# Side-chain replacements in a nanobody against Stage V sporulation protein G

The target was Stage V sporulation protein G from Eubacteriales.

Target sequence: MPTVDVRITSMYPPGEVGSIRGYASATIDSCLAIRGIKVVEGGERGLFVSMPSRKTTEGYKEVCFPVTAEFREQLHNVVLSSYQQALEQSVAQQTAPQPEAPEQAGEEPGLQM

Starting nanobody, numbered sequentially rather than by an antibody scheme: AVQLQASGGGFVQPGGSLRLSCAASGFTSSIAAMGWFRQAPGKEREFVSAIRKILGRTYYADSVKGRFTISRDNSKNTVYLQMNSLRAEDTATYYCAAIRPYGVDVRDIENYNYWGQGTQVTVSS

A model of the two together, with the target as the first chain:
């Protein structure tokens, strides 16, 4: 099975970009990059992965996609697991106390890190 | 292939509690969700509860909401169904099942690829 490395490149709140919750890029065997992979909310169908596509005169066609069921399941699992991890990190940052941005009083708080 | 082993059934009085377990083995990395169905004598198998692997979303039949809780132990590939406030109408054989693909409705019995053998739950005075 090929090695899959995924990075979540963007995330959106529900409804901000329709049903899209995020974008990802995947690197296959450290030698092929796939950009424009989407994490999509399917309602009753849950989260799913949409591969990059291009508009043609006959509609949208995927331009890069797994051709075996086993690899499709692997890729989708890595993408969705990466999305979950990114979401958990984002929530953890939101629930941690954030220092108030200092009043404009010079450099004092930011420089004592 | 994936094999599912359900356990935890038994006899309990109305208002009592039971906890079912479903252990998955084999190619469990291919499982996107796990769930429970039940079948009473003379009735069709019906959806009870499910939990997705990603984000851990849970689903319940209306008849069990508030009484049953599904949970998952990812380190063991085991799903649990905590059944509280049991009623006589909960008497059934309970089946654990699993879905391979993401992006399908977990309430739809036809989407389930793997099935365990049942465990009997009997609720009687």
């Amino acid at each position: 099975m090929p090695t899959v490395d995924v990075r979540i490149t963007s995330m959106y709140p529900p409804g901000e970009v329709g049903s899209i919750r995020g974008y990802a890029s995947a690197t296959i065997d450290s030698c092929l990059a796939i950009r424009g992979i989407k994490v999509v909310e399917g309602g009753e169908r849950g989260l799913f992965v949409s591969m990059p596509s291009r508009k043609t005169t006959e509609g949208y066609k995927e331009v890069c996609f797994p051709v075996t069921a086993e690899f499709r399941e692997q890729l989708h699992n890595v993408v969705l697991s990466s999305y979950q991890q990114a979401l958990e990190q984002s929530v953890a940052q939101q629930t941690a106390p954030q220092p108030e941005a200092p009043e404009q009083a010079g450099e004092e708080p930011g420089l004592q890190m | 292939a994936v094999q599912l082993q359900a356990s935890g059934g038994g006899f309990v009085q109305p208002g009592g509690s039971l906890r079912l377990s479903c252990a998955a083995s084999g190619f469990t990395s291919s499982i996107a969700a796990m769930g429970w169905f039940r079948q009473a004598p003379g009735k069709e198998r019906e959806f009870v509860s499910a939990i997705r692997k990603i984000l851990g979303r849970t689903y319940y039949a209306d008849s069990v909401k508030g009484r049953f809780t599904i949970s998952r132990d990812n380190s063991k590939n085991t799903v649990y169904l905590q059944m509280n406030s049991l009623r006589a109408e909960d008497t059934a054989t309970y089946y654990c099942a699993a879905i391979r693909p993401y992006g399908v409705d977990v309430r739809d019995i036809e989407n389930y690829n793997y099935w365990g053998q049942g465990t009997q739950v009997t609720v009687s005075s």

All structures and binding changes described here were computed by a model, not measured.

## CDR2 and CDR3 along the target helix

The first mutant combined I54Y and G103Q. In the binder's CDR2, I54 had rested against target L80 and S81, while in CDR3 the backbone of G103 had hydrogen-bonded to target R45. This variant was predicted to lose much of the starting design's affinity. The model could not place it reliably. Either larger side chain might have crowded the interface.

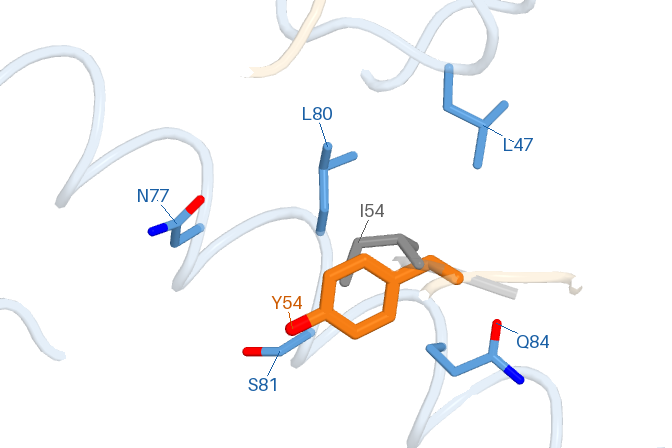
I54Y is shown near target L47, N77, L80, S81 and Q84, with the old side chain gray, the new one orange and target residues blue. Each close-up shows one of several predicted models, with close polar atoms joined by dashes; only those that persist from model to model count as bonds in the text.

Y102R replaced a binder tyrosine that had lain against target H76, N77 and L80 and hydrogen-bonded to N77. With Y102R, computed binding came out far weaker than for the working design, still the starting sequence. No dependable pose emerged. A flexible, charged arginine was probably a poor substitute for a flat ring on this partly nonpolar helix surface.

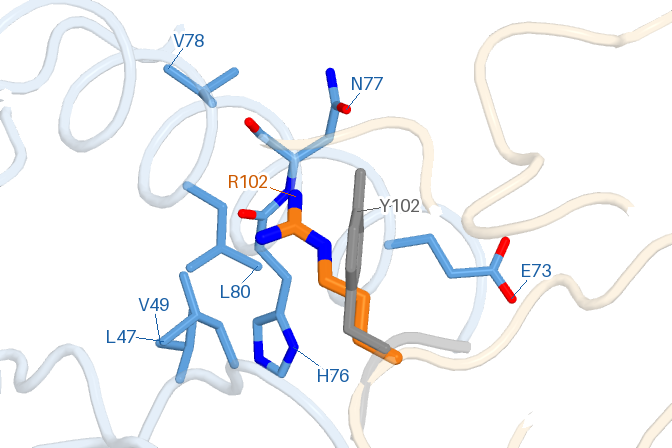
Y102R is overlaid on the earlier pose, with target residues including H76, N77 and L80.

K53T and V104W were tried together. Binder K53 had hydrogen-bonded to target N77, and binder V104 had shared a backbone hydrogen bond with target R45. Given this pair, the model expected greatly diminished binding. The complex was left uncertain. Threonine may have been too short to reach N77, or tryptophan too bulky for the loop.

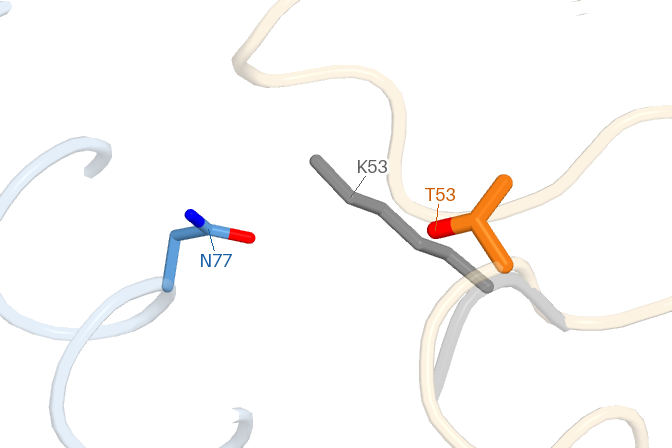
K53T is laid onto the earlier pose beside target N77.

K53S with I54S put serines in place of the lysine bonded to target N77 and the isoleucine touching target L80 and S81. The prediction suggested a binder far less potent than the working design. No reliable arrangement was found, perhaps because shortening both side chains removed polar reach and hydrophobic surface at once.

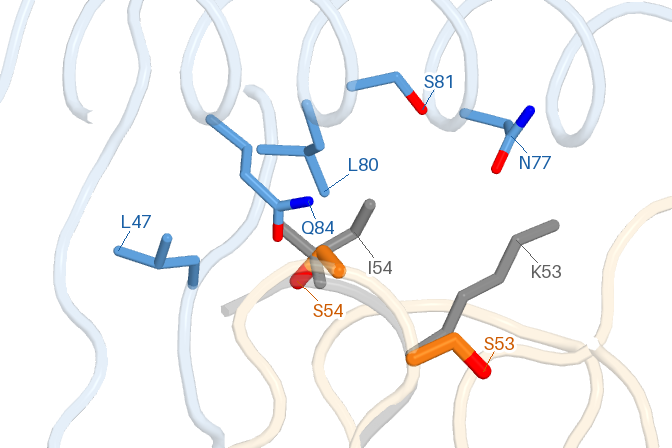
I54S and K53S are superimposed on the earlier pose near target N77, L80 and S81.

The next mutant paired K53R with Y102H. Both original residues had hydrogen-bonded to target N77, and the tyrosine had also covered target H76 and L80. For this binder, the pair helped predicted binding, and it became the working design. R53 and H102 each kept the bond to N77, and the histidine lay against the same helix residues as the tyrosine. Retaining a long cationic side chain and a polar ring probably preserved the fit, but the contacts did not explain the gain or show which replacement supplied it.

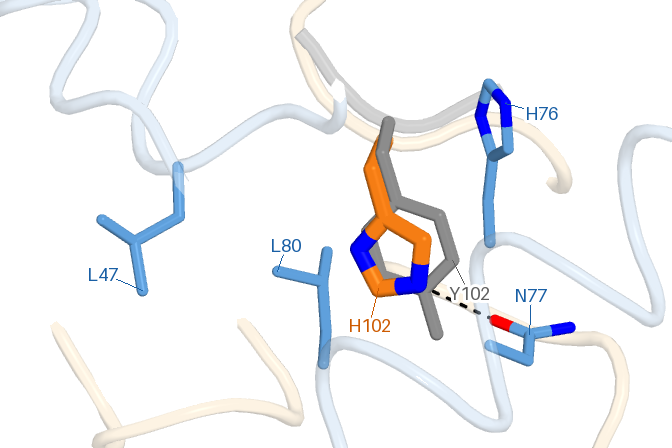
Y102H is shown with target L47, H76, N77 and L80.

A32P and H102Y came next. Binder A32, in CDR1, had no lasting target contact, whereas H102 sat against target H76, N77 and L80. The computed effect on binding was favorable, so the working design now carried A32P and K53R, with tyrosine restored at 102. Y102 kept the helix contacts and the N77 bond, P32 made no steady contact, and binder L55 lost a contact with target L87. Proline may have stiffened CDR1, or the larger ring may have fitted better; the two were not separated.

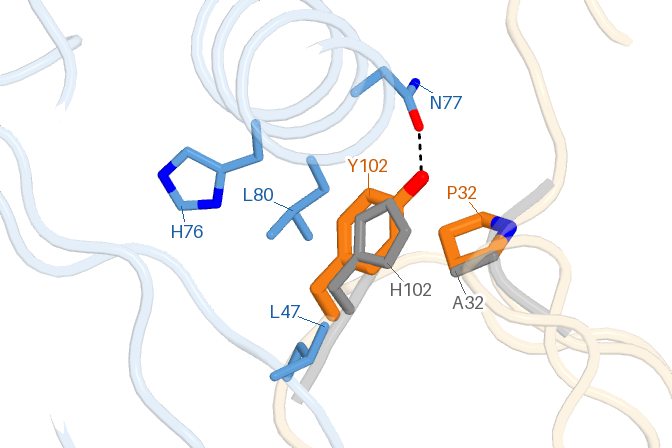
H102Y and A32P are shown with target L47, H76, N77 and L80.

## Between the helix and the strands

R53S and R57Y removed two binder arginines. R53 had hydrogen-bonded to target N77 and S81, and R57 had formed a salt bridge with target E41. This variant was predicted to lose affinity heavily. Its position on the target was unresolved. Serine lacks arginine's reach and tyrosine its charge, so CDR2 may have lost its hold on both helix and strand.

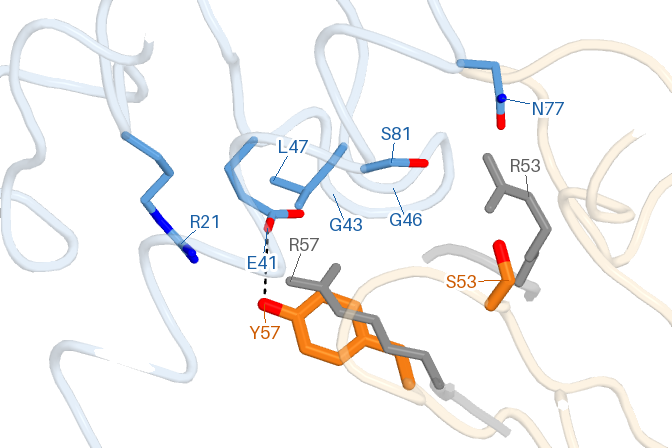
R57Y and R53S are shown with target residues including E41, N77 and S81.

G103I altered a binder glycine that, in this working design, only grazed target R45, L47 and F48. With G103I, modelled binding came out much weaker. There was no trustworthy pose to inspect. Glycine fits tight spaces and allows backbone angles that branched residues resist, and either property could have mattered despite its faint contacts.

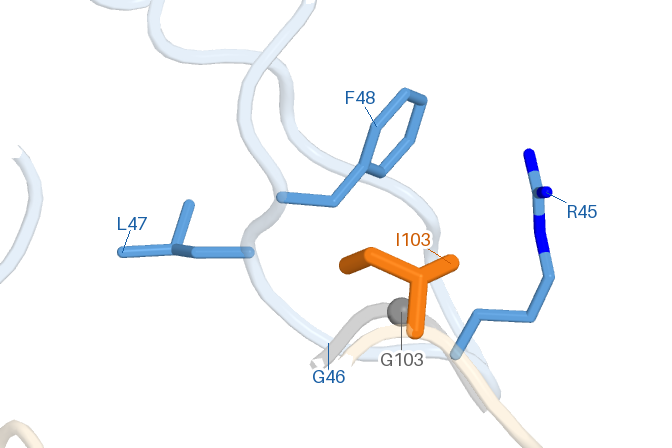
G103I is overlaid on the earlier pose beside target R45, G46, L47 and F48.

L55F was combined with Y102Q. Binder L55 had leaned on target L47, with its backbone hydrogen-bonded to target Q84, while Y102 had occupied its helix site around target N77. Given these replacements, the model expected sharply reduced binding. It settled on no convincing complex. Loss of the ring at 102 was a plausible cause, as with Y102R, although phenylalanine might also have been too large at 55.

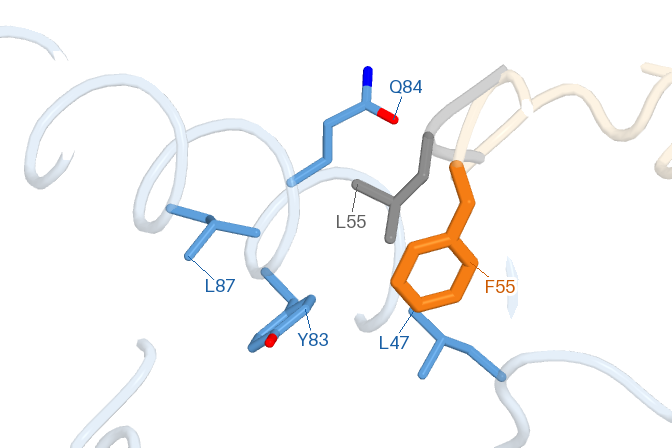
L55F is laid onto the earlier pose among target L47, Y83, Q84 and L87.

R52M and V104Y changed residues facing the turn between the target's strands. Binder R52 had hydrogen-bonded to the backbone of target E44 and R45 and rested on G46; binder V104 had bonded backbone to backbone with R45. In the model, the pair appeared to make the binder far less potent. The binding geometry remained uncertain. Methionine cannot donate arginine's hydrogen bonds, and a bulky ring at 104 may have added strain.

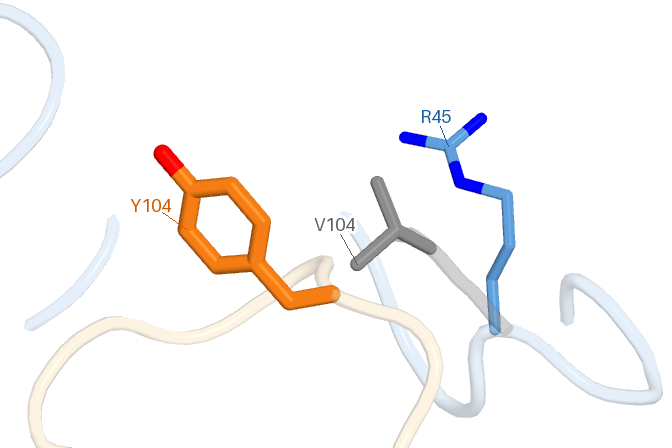
V104Y is shown beside target R45.

R53Y with I54R replaced the arginine bonded to target N77 and S81 and the isoleucine against target L80. For this binder, the combination severely hindered predicted binding. No pose was well supported. A charge beside L80 could have been costly, as could a rigid ring where arginine had reached polar partners.

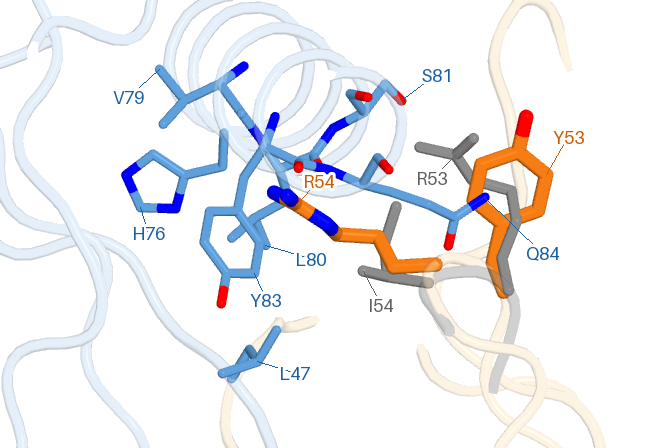
I54R and R53Y are superimposed on the earlier pose near target residues including L47, L80, S81 and Q84.

I54L, alone, exchanged the isoleucine touching target L80 for its isomer. The computed effect on binding was strongly unfavorable. The model could no longer position the binder with confidence. Since size and hydrophobicity hardly changed, the result suggested that shape mattered, with isoleucine's branch near the backbone perhaps fitting the helix or steadying CDR2.

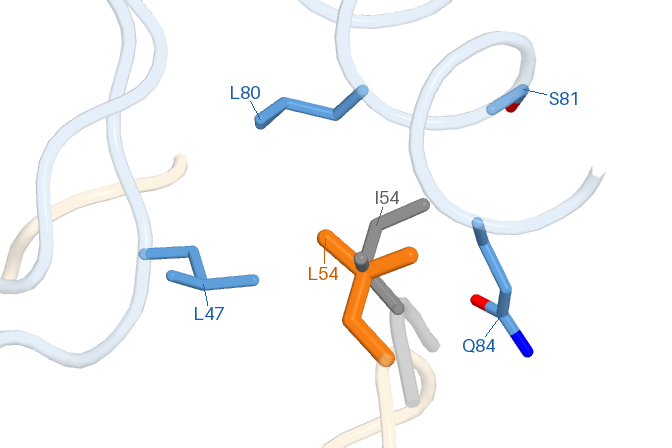
I54L is shown with target L47, L80, S81 and Q84.

R53A and G103A introduced alanines where arginine had bonded to target N77 and S81 and glycine had brushed target R45, L47 and F48. The variant suffered a large predicted loss of affinity. It yielded no reliable complex. Even a methyl group might have been too much at 103, but truncating R53 could also have contributed.

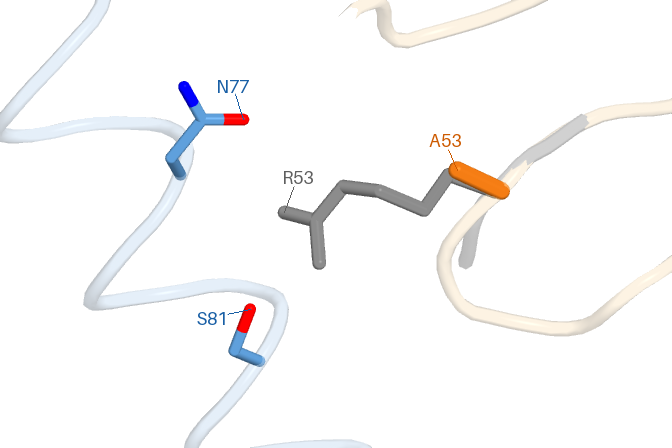
R53A is overlaid on the earlier pose beside target N77 and S81.

## The E44 loop and the CDR2 contacts

D105R reversed the charge of a binder aspartate that had sat close to the likewise negative target E44. With D105R, predicted binding came out stronger than for the working design, and the replacement was carried forward. R105 lay against E44 without a defined salt bridge. Relief of repulsion and added contact were the likely reasons for the gain.

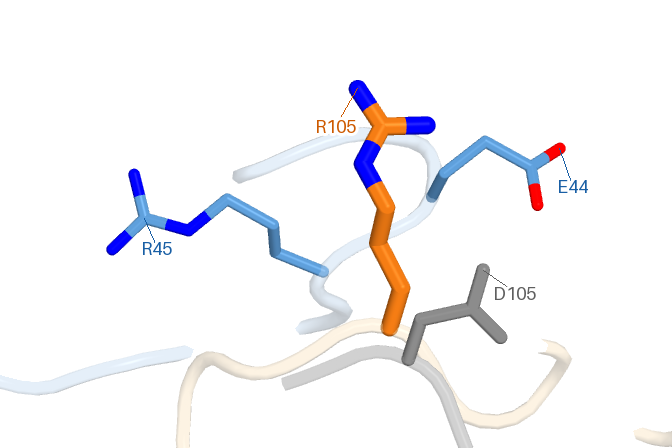
D105R is shown beside target E44 and R45.

L55I changed the binder leucine that contacted target L47 and bonded through its backbone to target Q84. Given L55I, the model expected markedly poorer binding. The pose shifted, and I55 only skimmed target L47, Q84 and L87, although binder I54 gained contact with Q84. Branching nearer the backbone probably spoiled the fit against L47. Neither 54 nor 55, therefore, had tolerated a swap of isomers.

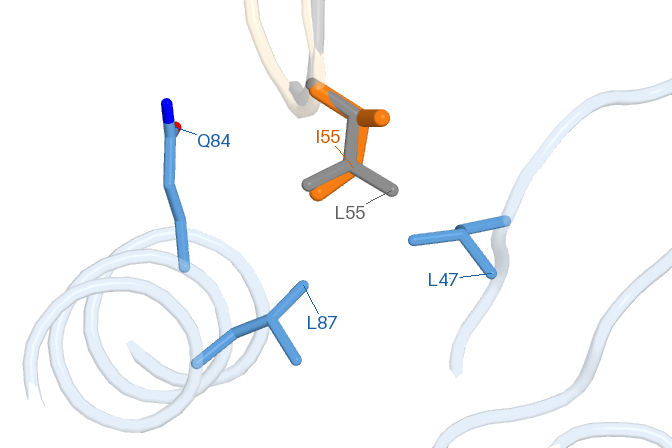
L55I is shown among target L47, Q84 and L87.

R53S was then made alone, removing the arginine that hydrogen-bonded to target N77 and S81. The prediction pointed to a less potent binder than the working design. S53 made only glancing contact with target Q84, apparently too short to keep the bonds. The decline was milder than in the pairs containing S53, hinting that I54S and R57Y had done harm of their own, though the backgrounds differed.

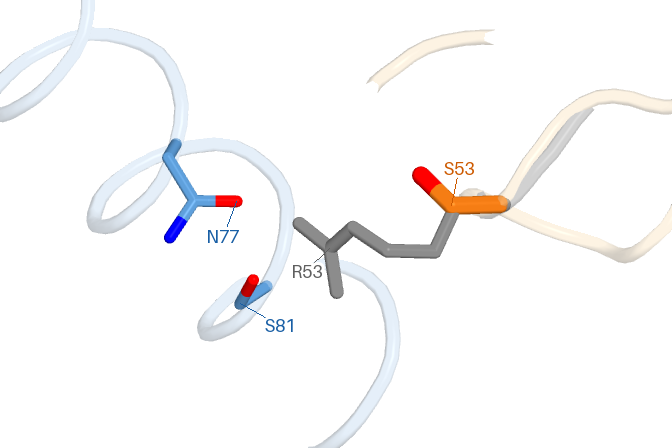
R53S is shown with target N77 and S81.

R105K and R107Y replaced two binder arginines at target E44, where R105 had made close contact and R107 a salt bridge. Their computed effect on binding was highly unfavorable. No credible pose remained. Lysine preserved the charge at 105, making loss of the R107 salt bridge a plausible cause, but neither replacement was tested alone.

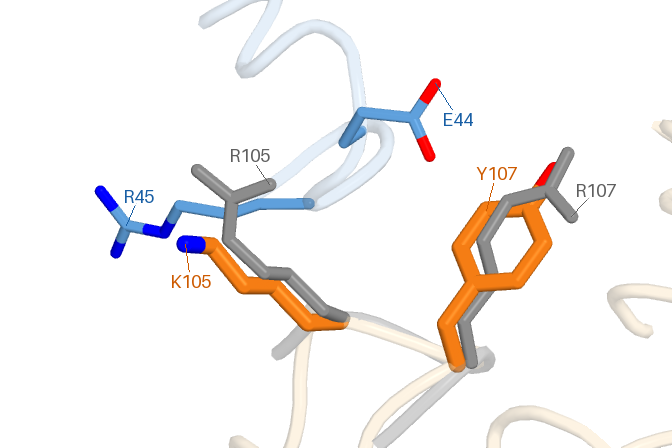
R105K and R107Y are laid onto the earlier pose beside target E44 and R45.

## The whole interface

The best design carried A32P, K53R and D105R. It was predicted to bind far better than the starting nanobody, with a confidently modelled interface.

Final sequence: AVQLQASGGGFVQPGGSLRLSCAASGFTSSIPAMGWFRQAPGKEREFVSAIRRILGRTYYADSVKGRFTISRDNSKNTVYLQMNSLRAEDTATYYCAAIRPYGVRVRDIENYNYWGQGTQVTVSS

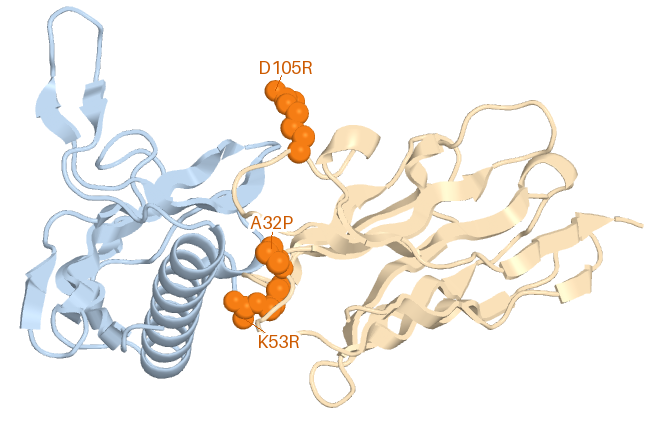
The whole final complex is shown with the target pale blue, the binder pale orange and side chains that differ from the start as orange spheres.

Along the target helix, the predictions favored a long hydrogen-bond donor at binder position 53, with arginine reaching target N77 and S81, and a polar ring at 102, tyrosine or histidine, over target H76, N77 and L80. The hydrophobic contacts appeared to need specific shapes: isoleucine at 54 against target L80, and leucine at 55 against target L47.

Around the target's acidic residues, the predictions favored positive charge. Binder R57 paired with target E41, binder R100 (never varied) with target E73, and binder R105 and R107 met target E44. Binder R52 held the backbone of the target turn, and glycine at 103 bonded to target R45. Support for R52, R57 and R107 came only from modelled contacts and paired replacements, and the contribution of P32 remained unknown.

On these predictions, a binder should avoid negative charge near target E44, a short side chain at 53, loss of the ring at 102, added bulk at 103 and possibly 104, and even isomer swaps at 54 and 55.